Designing a minibinder for a GreA/GreB family elongation factor

The surface our binder covers is mostly helical and rich in acidic side chains, with a few hydrophobic residues and exposed backbone groups among them. It belongs to a GreA/GreB family elongation factor from Betaproteobacteria. Every structure and binding outcome here is computed, and none has been measured.

The target: MLQGAIQVTSFDMDRLFSMIEQLRKNGFPETDNLARLEDELARSEEVPSEQVGADVVTMNSRVLLRDEANGHEMSCTLVFPSDADASANRISVVAPLGTAILGYRVGDVIDWAMPGGVRQYRILKIDYQPEAAGDFHL

The starting binder, 70 residues long: QNRLTPEQKEILRIMYEALKDMVRKEPRGSPKARVLSRLILIIYRILRNNIPVSDDFIEALYRAMLELAQ

Structure prediction before any mutation:
């Protein structure tokens, strides 16, 4: 289990807190996962987009994950809820997996809470990070 | 023109950093972590959006922080 603070860019922090506010204002119920996302953001290390390491999972990053129990790999893109698309492996940041990977680094092991129990996944690599590509608007 | 004064910003920034240090010492998911996170969010928004708040409001936030530090 990771004990450290995640890294979040200032640009992502603003958008994520605004998203949480809008969800509450629109009457979406407070879920345990939304509370966990808010708590992770509150404890996060905020960094300028230009200074975030290329190994950090940021919003709109495409990441490769490996199930540590069986070695199966999966690729996903971490997105805001309006951009989610399960058929394209675009995972909402407010979904359990999205919350689990935000701000972690290549090599980190995260816990994904599934109906059959908690599974451990390793972040193997980031195939696309907007900040590393100079896409500071994403 | 209603903005935070430089003095109010400095106090809020110091409180923000102290609250973040406190929450990082808490177990994830604890009730205290939840309260700290809500205070952090409130202060983050005030600073980021330059929301005008009274000195009385800032003092109330400070007292809440001190109670949580015990």
């Amino acid at each position: 289990m990771l004990q450290g603070a995640i890294q979040v860019t200032s640009f992502d922090m603003d958008r994520l807190f605004s998203m949480i506010e809008q969800l509450r204002k629109n009457g979406f119920p407070e879920t345990d996962n939304l509370a966990r996302l808010e708590d992770e953001l509150a404890r996060s290390e905020e960094v300028p987009s230009e200074q975030v390491g290329a190994d950090v999972v940021t919003m709109n990053s495409r990441v490769l994950l490996r199930d540590e129990a069986n070695g199966h790999e999966m690729s996903c893109t971490l997105v805001f809820p309006s951009d989610a698309d399960a058929s394209a492996n675009r995972i909402s940041v407010v979904a359990p997996l999205g919350t689990a990977i935000l701000g972690y680094r290549v090599g980190d092991v995260i816990d994904w809470a599934m109906p059959g129990g908690v599974r451990q996944y390793r972040i193997l690599k980031i195939d696309y990070q907007p900040e590393a590509a100079g896409d500071f608007h994403l | 023109q209603n903005r935070l004064t430089p003095e109010q910003k400095e106090i809020l920034r110091i409180m923000y950093e102290a609250l973040k240090d406190m929450v990082r010492k808490e177990p994830r998911g604890s009730p205290k972590a939840r309260v700290l996170s809500r205070l952090i969010l409130i202060i983050y928004r005030i600073l980021r959006n330059n929301i005008p708040v009274s000195d009385d409001f800032i003092e109330a936030l400070y007292r809440a922080m001190l109670e949580l530090a015990q």

The binder's first helix uses K20, V23 and R24 to hydrogen-bond with the target stretch from A42 to S44. A loop follows, and the second helix lies across target M13, F17 and their acidic neighbours. This design is our first running best, and each mutant is made from the running best of the moment.

Where does R28V, in the binder's loop, belong: stronger binder, weaker binder, or no change?

Prediction: a much weaker binder. The arginine hydrogen-bonds to the backbone of target Q3 and G4, forms a salt bridge with target E40, and rests against target R43 despite their shared charge. With valine, the binder cannot be placed reliably, so we have no new contacts to read. A short, nonpolar side chain probably cannot replace that long polar tether. We keep R28.

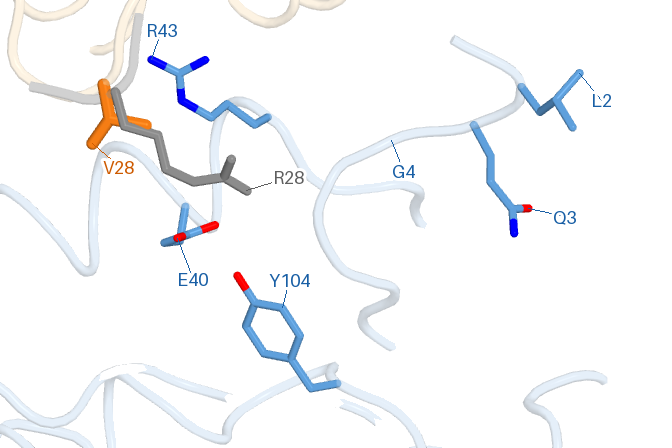
R28V, with the old side chain in gray, the new one in orange, and target residues including Q3, G4, E40 and R43 in blue. Here and below, any dashes link polar atoms that lie close in one sampled model; the description keeps to bonds found in a majority of the models.

How does L41G, in the second helix, compare with the running best in affinity?

Prediction: it outperforms the running best. Leucine lies against target F17, which glycine hardly reaches. Elsewhere, binder G29 gains a backbone hydrogen bond to target D39, and binder S37 meets target E38. Binder R34 trades salt bridges with target E30 and E38 for one with D32, and escapes the like charge of target R24. Removing bulk may let the helix settle more comfortably. L41G is carried forward.

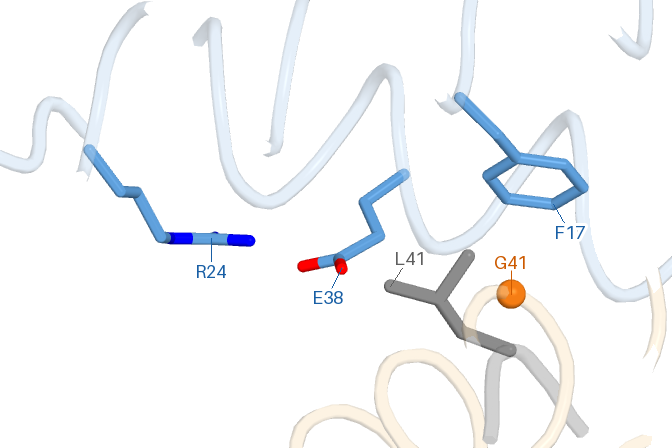
L41G beside target F17, R24 and E38.

Is binding impaired by S37I together with Y44E, both in the second helix?

Prediction: yes, it is impaired. Isoleucine gives up serine's hydrogen bond to target D39, though it touches D39 and A42. Glutamate keeps only F17 from the tyrosine's broad footprint on target S10, M13, D14, F17 and E46, and brings a negative charge near D14. Repulsion and lost contact are plausible causes, but we cannot divide the blame. Neither substitution is kept.

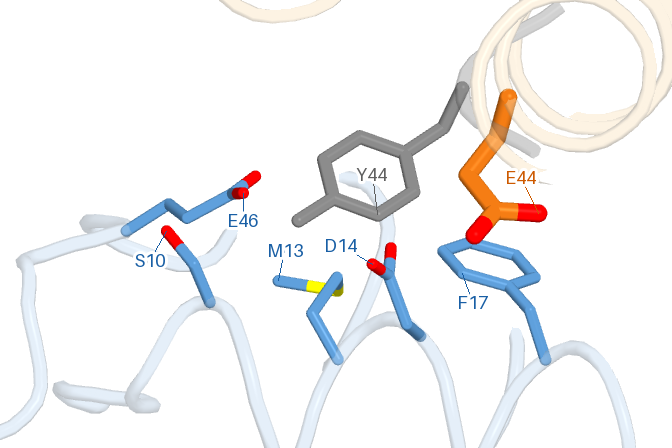
Y44E among target S10, M13, D14, F17 and E46.

Would E26R in the loop, with R48P in the second helix, be a gain or a loss for binding?

Prediction: a large loss. Binder position 26 bonds to target R43 through its backbone, and that bond survives. Proline, however, loses the arginine's contact with target S10 and D14. It also lacks the amide hydrogen that a helix normally uses, making it the likelier culprit, although it is not tested alone. The running best stands.

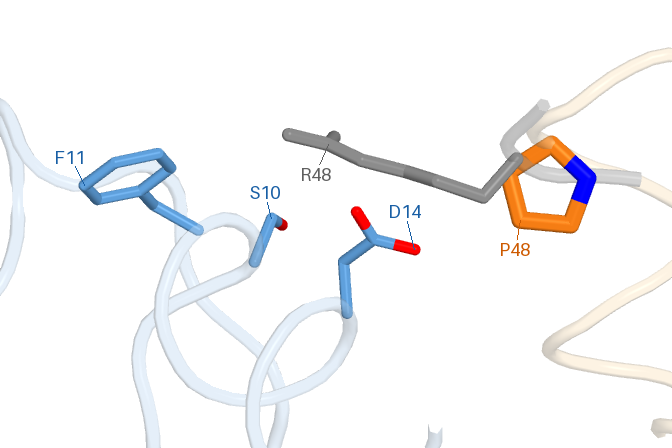
R48P with target S10, F11 and D14.

How does the loop substitution E26V look for binding when paired with Y44N?

Prediction: poor, as binding deteriorates sharply. The backbone bond from binder position 26 to target R43 again persists. Asparagine at 44 touches only target F17, giving up the tyrosine's hydrogen bonds and its packing against target M13, D14 and E46. That shrunken footprint may explain the result, but the pair does not prove it. Both are dropped.

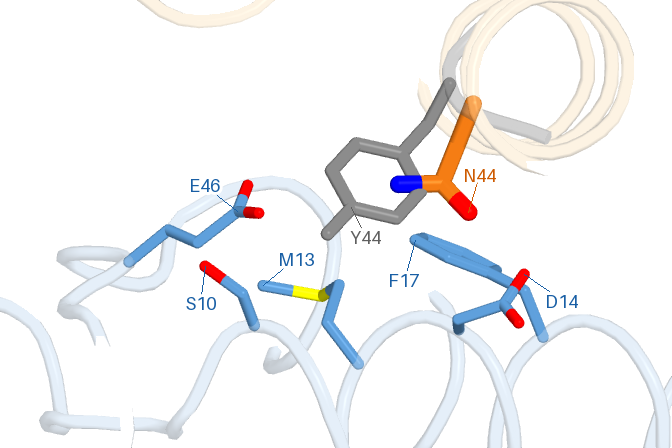
Y44N facing target M13, D14, F17 and E46.

Into which bin would you sort R34M with R48L, at opposite ends of the second helix: stronger, weaker, or unchanged?

Prediction: a weaker binder. Methionine loses the salt bridge to target D32 and only grazes A35. Leucine stays against target D14 but leaves S10, while binder N49 loses its hydrogen bond to that same D14. Removing two positive charges probably suits this acidic surface badly, and we retain both arginines.

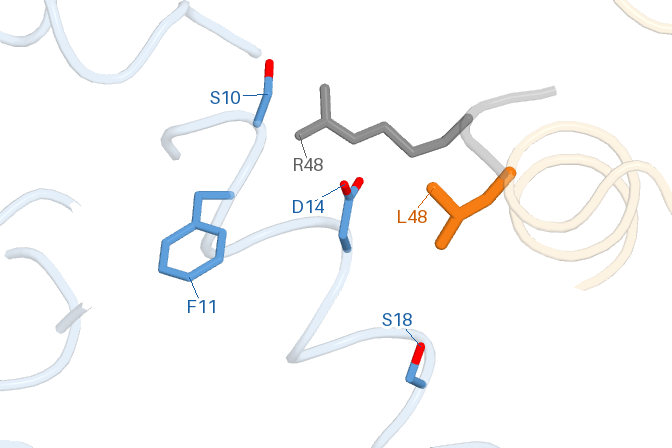
R48L alongside target S10, F11, D14 and S18.

How does the affinity of K25R, at the end of the first helix, compare with that of the running best?

Prediction: the two match closely. Neither lysine nor arginine makes lasting contact with the target here, and the charge is conserved, so the interface has little reason to respond. K25 stays.

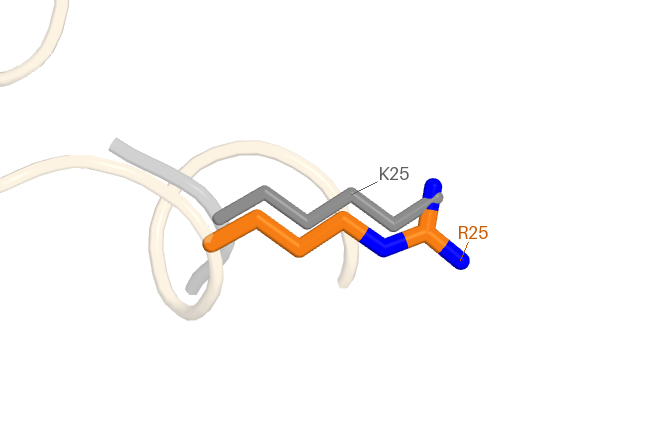
K25R, with no target residue near enough to draw.

Does N49F, at the end of the second helix, impair binding?

Prediction: not at all, it enhances binding. Asparagine's hydrogen bond to target D14 gives way to a ring resting against that residue. Binder Y44 switches a hydrogen bond from target E46 to D14, while binder R45 loses its salt bridge with D14 and meets target E21. The benefit may come from covering the aspartate while tyrosine supplies its polar partner. N49F joins L41G in the running best.

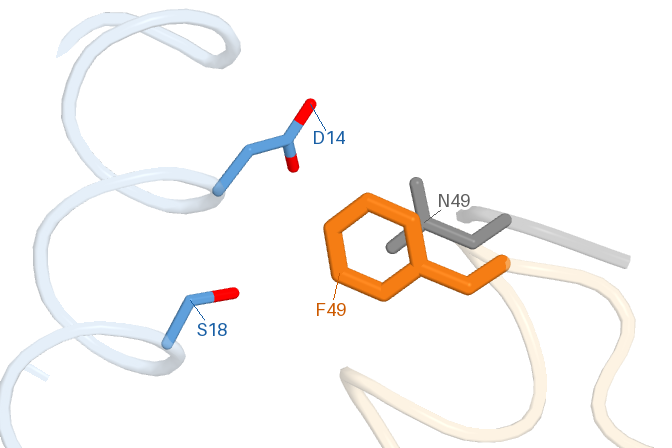
N49F next to target D14 and S18.

Is Y44H a gain or a loss for binding?

Prediction: a loss. Histidine still lies against target M13, D14 and F17, but it hydrogen-bonds to target E46 instead of D14. The smaller ring seems able to occupy the site without reproducing the reach of tyrosine's hydroxyl. We keep Y44.

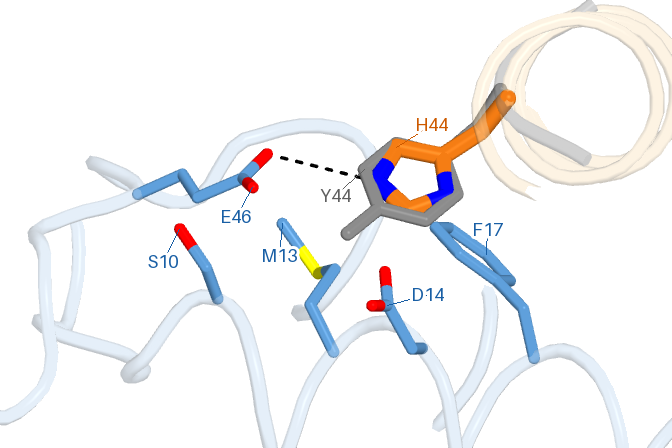
Y44H amid target M13, D14, F17 and E46.

How does I42T, in the second helix, look for binding?

Prediction: unremarkable, with binding about the same. Although this helix lies on the target, neither side chain at position 42 engages it consistently, which may be why the added polarity matters so little. The substitution is not adopted.

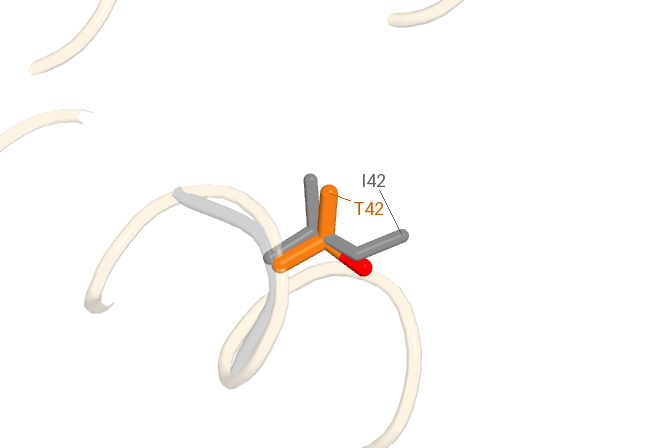
I42T, with no target residue within drawing range.

Do R38K and Y44Q together, in the second helix, make a stronger binder, a weaker binder, or no change?

Prediction: a much weaker binder. Binder R38 forms a salt bridge with target E38 and leans on target R24, whereas lysine holds no steady contact despite having the same charge. Glutamine keeps target F17 but loses M13 and D14, and binder F49 also leaves D14. Either substitution could contribute, and neither is kept.

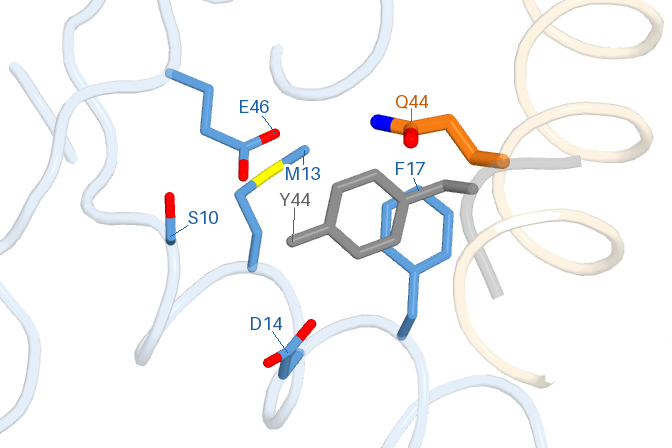
Y44Q near target M13, D14 and F17.

How does Y44N on its own compare with the running best in affinity?

Prediction: it falls far short. Asparagine preserves a hydrogen bond to target D14 and contact with F17, yet the packing against target M13 and D14 disappears, as does binder F49's contact with D14. The hydrogen bond is apparently insufficient without the ring's broad surface. The running best is unchanged.

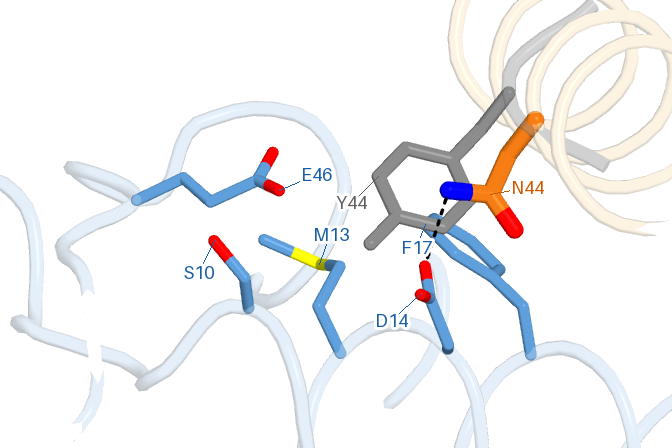
Y44N shown with target S10, M13, D14, F17 and E46.

Is binding impaired by Y44V?

Prediction: yes, severely. Valine touches target F17 but misses M13 and has no side-chain group to bond with D14. Binder F49 again loses target D14, and new contacts from the first helix do not make up the difference. Hydrophobic character alone seems inadequate here, so tyrosine remains.

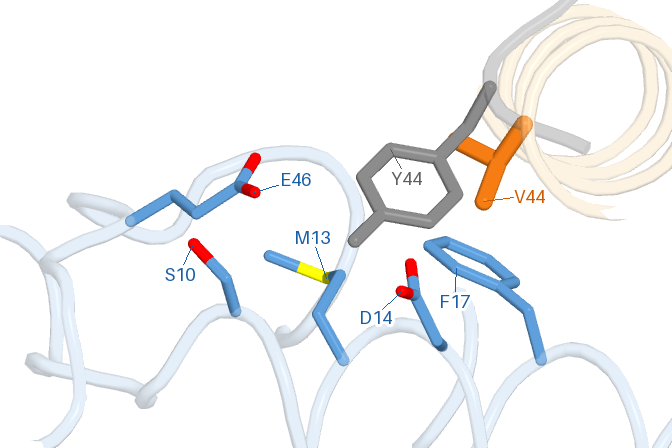
Y44V opposite target M13, D14 and F17.

Would Y44W be a gain or a loss for binding to the target?

Prediction: a large loss. Tryptophan retains target M13 and F17 and even the hydrogen bond to D14, but its packing shifts from target D14 to E46, and binder F49 comes off D14 too. The larger ring may fit awkwardly, though these contacts do not fully explain so steep a drop. We set it aside.

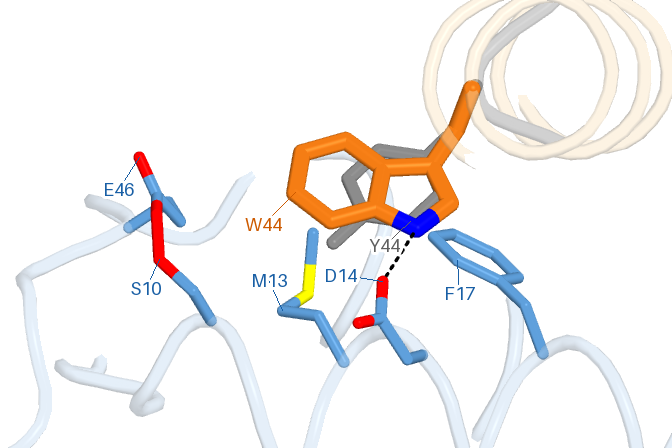
Y44W with target M13, D14, F17 and E46.

How do R45L in the second helix and I58V in the third look for binding?

Prediction: promising, as binding improves. Leucine keeps the arginine's contacts with target F17 and E21 and adds S18, while neither residue at binder position 58 has a stable target contact. A compact hydrophobic side chain plausibly suits the surface beside the phenylalanine, but an indirect effect of I58V cannot be excluded. Both enter the running best.

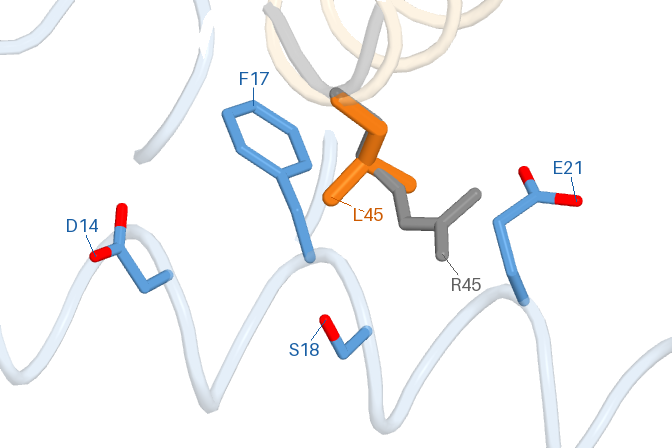
R45L beside target D14, F17, S18 and E21.

Where would you put R38W with Y44K: stronger binder, weaker binder, or no change?

Prediction: a much weaker binder. Tryptophan loses the arginine's salt bridge, now with target E30, and merely brushes target R24 and E38. Lysine forms salt bridges with target D14 and E46 and keeps F17, but loses M13, while binder F49 parts from D14. The new charge pairs apparently cannot repay the combined losses. Neither substitution is retained.

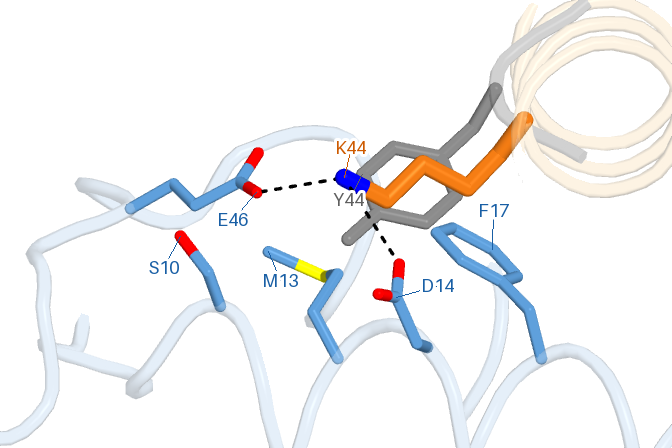
Y44K among target M13, D14, F17 and E46.

How does a mutant with N2P, near the binder's amino terminus, and L61M, in its third helix, compare with the running best?

Prediction: its affinity is about the same. Neither position holds on to the target before or after the change, so the interface is presumably little disturbed. We leave both as they are.

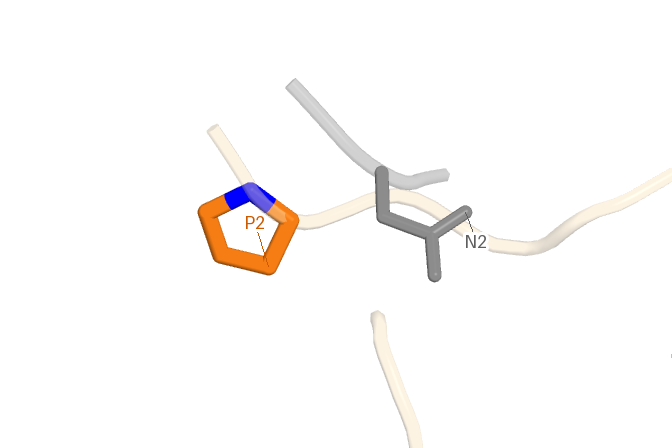
N2P, with no target residue close enough to appear.

Is binding impaired by V23R in the first helix together with I40V in the second?

Prediction: yes, it is impaired. Arginine still touches target R43 and adds A42, but it places one positive charge beside another. Binder K20, E26 and R28 lose hydrogen bonds to target A42, R43 and Q3, respectively. Valine at 40 keeps isoleucine's contact with target A42, so disruption by the arginine is the more tempting explanation, though unproven. Both are rejected.

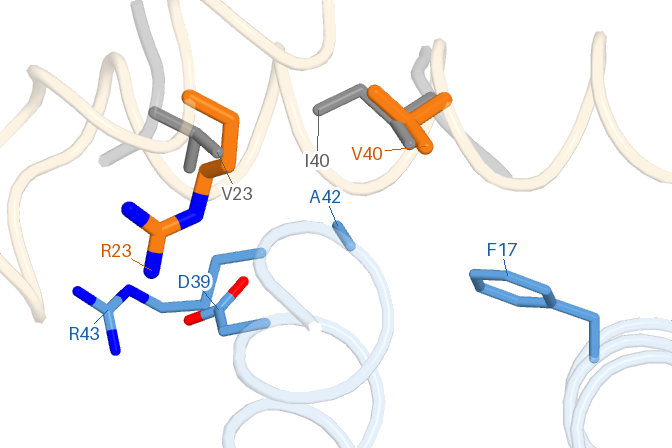
V23R and I40V with target F17, D39, A42 and R43.

The best design overall carries L41G, R45L, N49F and I58V. It is predicted to bind far better than the starting design, and its interface is modelled with confidence.

Its sequence: QNRLTPEQKEILRIMYEALKDMVRKEPRGSPKARVLSRLIGIIYLILRFNIPVSDDFVEALYRAMLELAQ

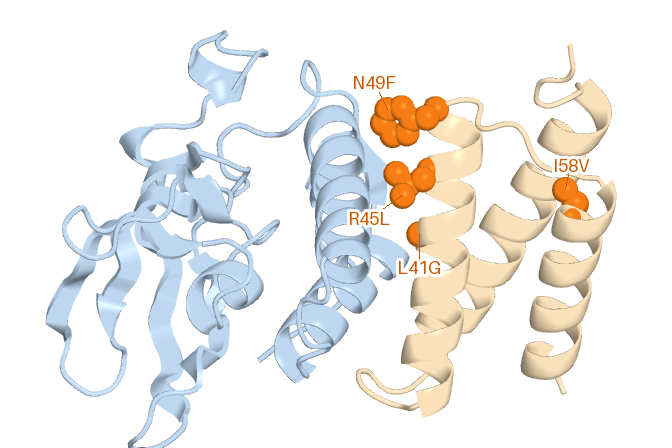
The whole final complex, with the target in pale blue, the binder in pale orange, and side chains that differ from the start as orange spheres.

What, then, does this target want from a binder? The predictions favor two anchoring regions. In one, binder K20, V23, R24 and the backbone of E26 hold target A42 to S44, while a long, positive R28 reaches target Q3, G4 and E40. In the other, binder Y44 covers target M13, D14 and F17 and hydrogen-bonds to D14, a combination that no tested replacement reproduces. Around it, the predictions favor glycine over leucine at 41, phenylalanine at 49, and leucine at 45, the last tested only alongside valine at 58.

They also favor keeping the binder's arginines at 34, 38 and 48 and its serine at 37 opposite the target's acidic groups, although that evidence comes from paired substitutions. With the same caution, they argue against proline at 48 and against a positive charge at 23, beside target R43. The clearest things to avoid, for predicted binding, are trading binder R28 for a short nonpolar residue and replacing Y44, even with another aromatic ring.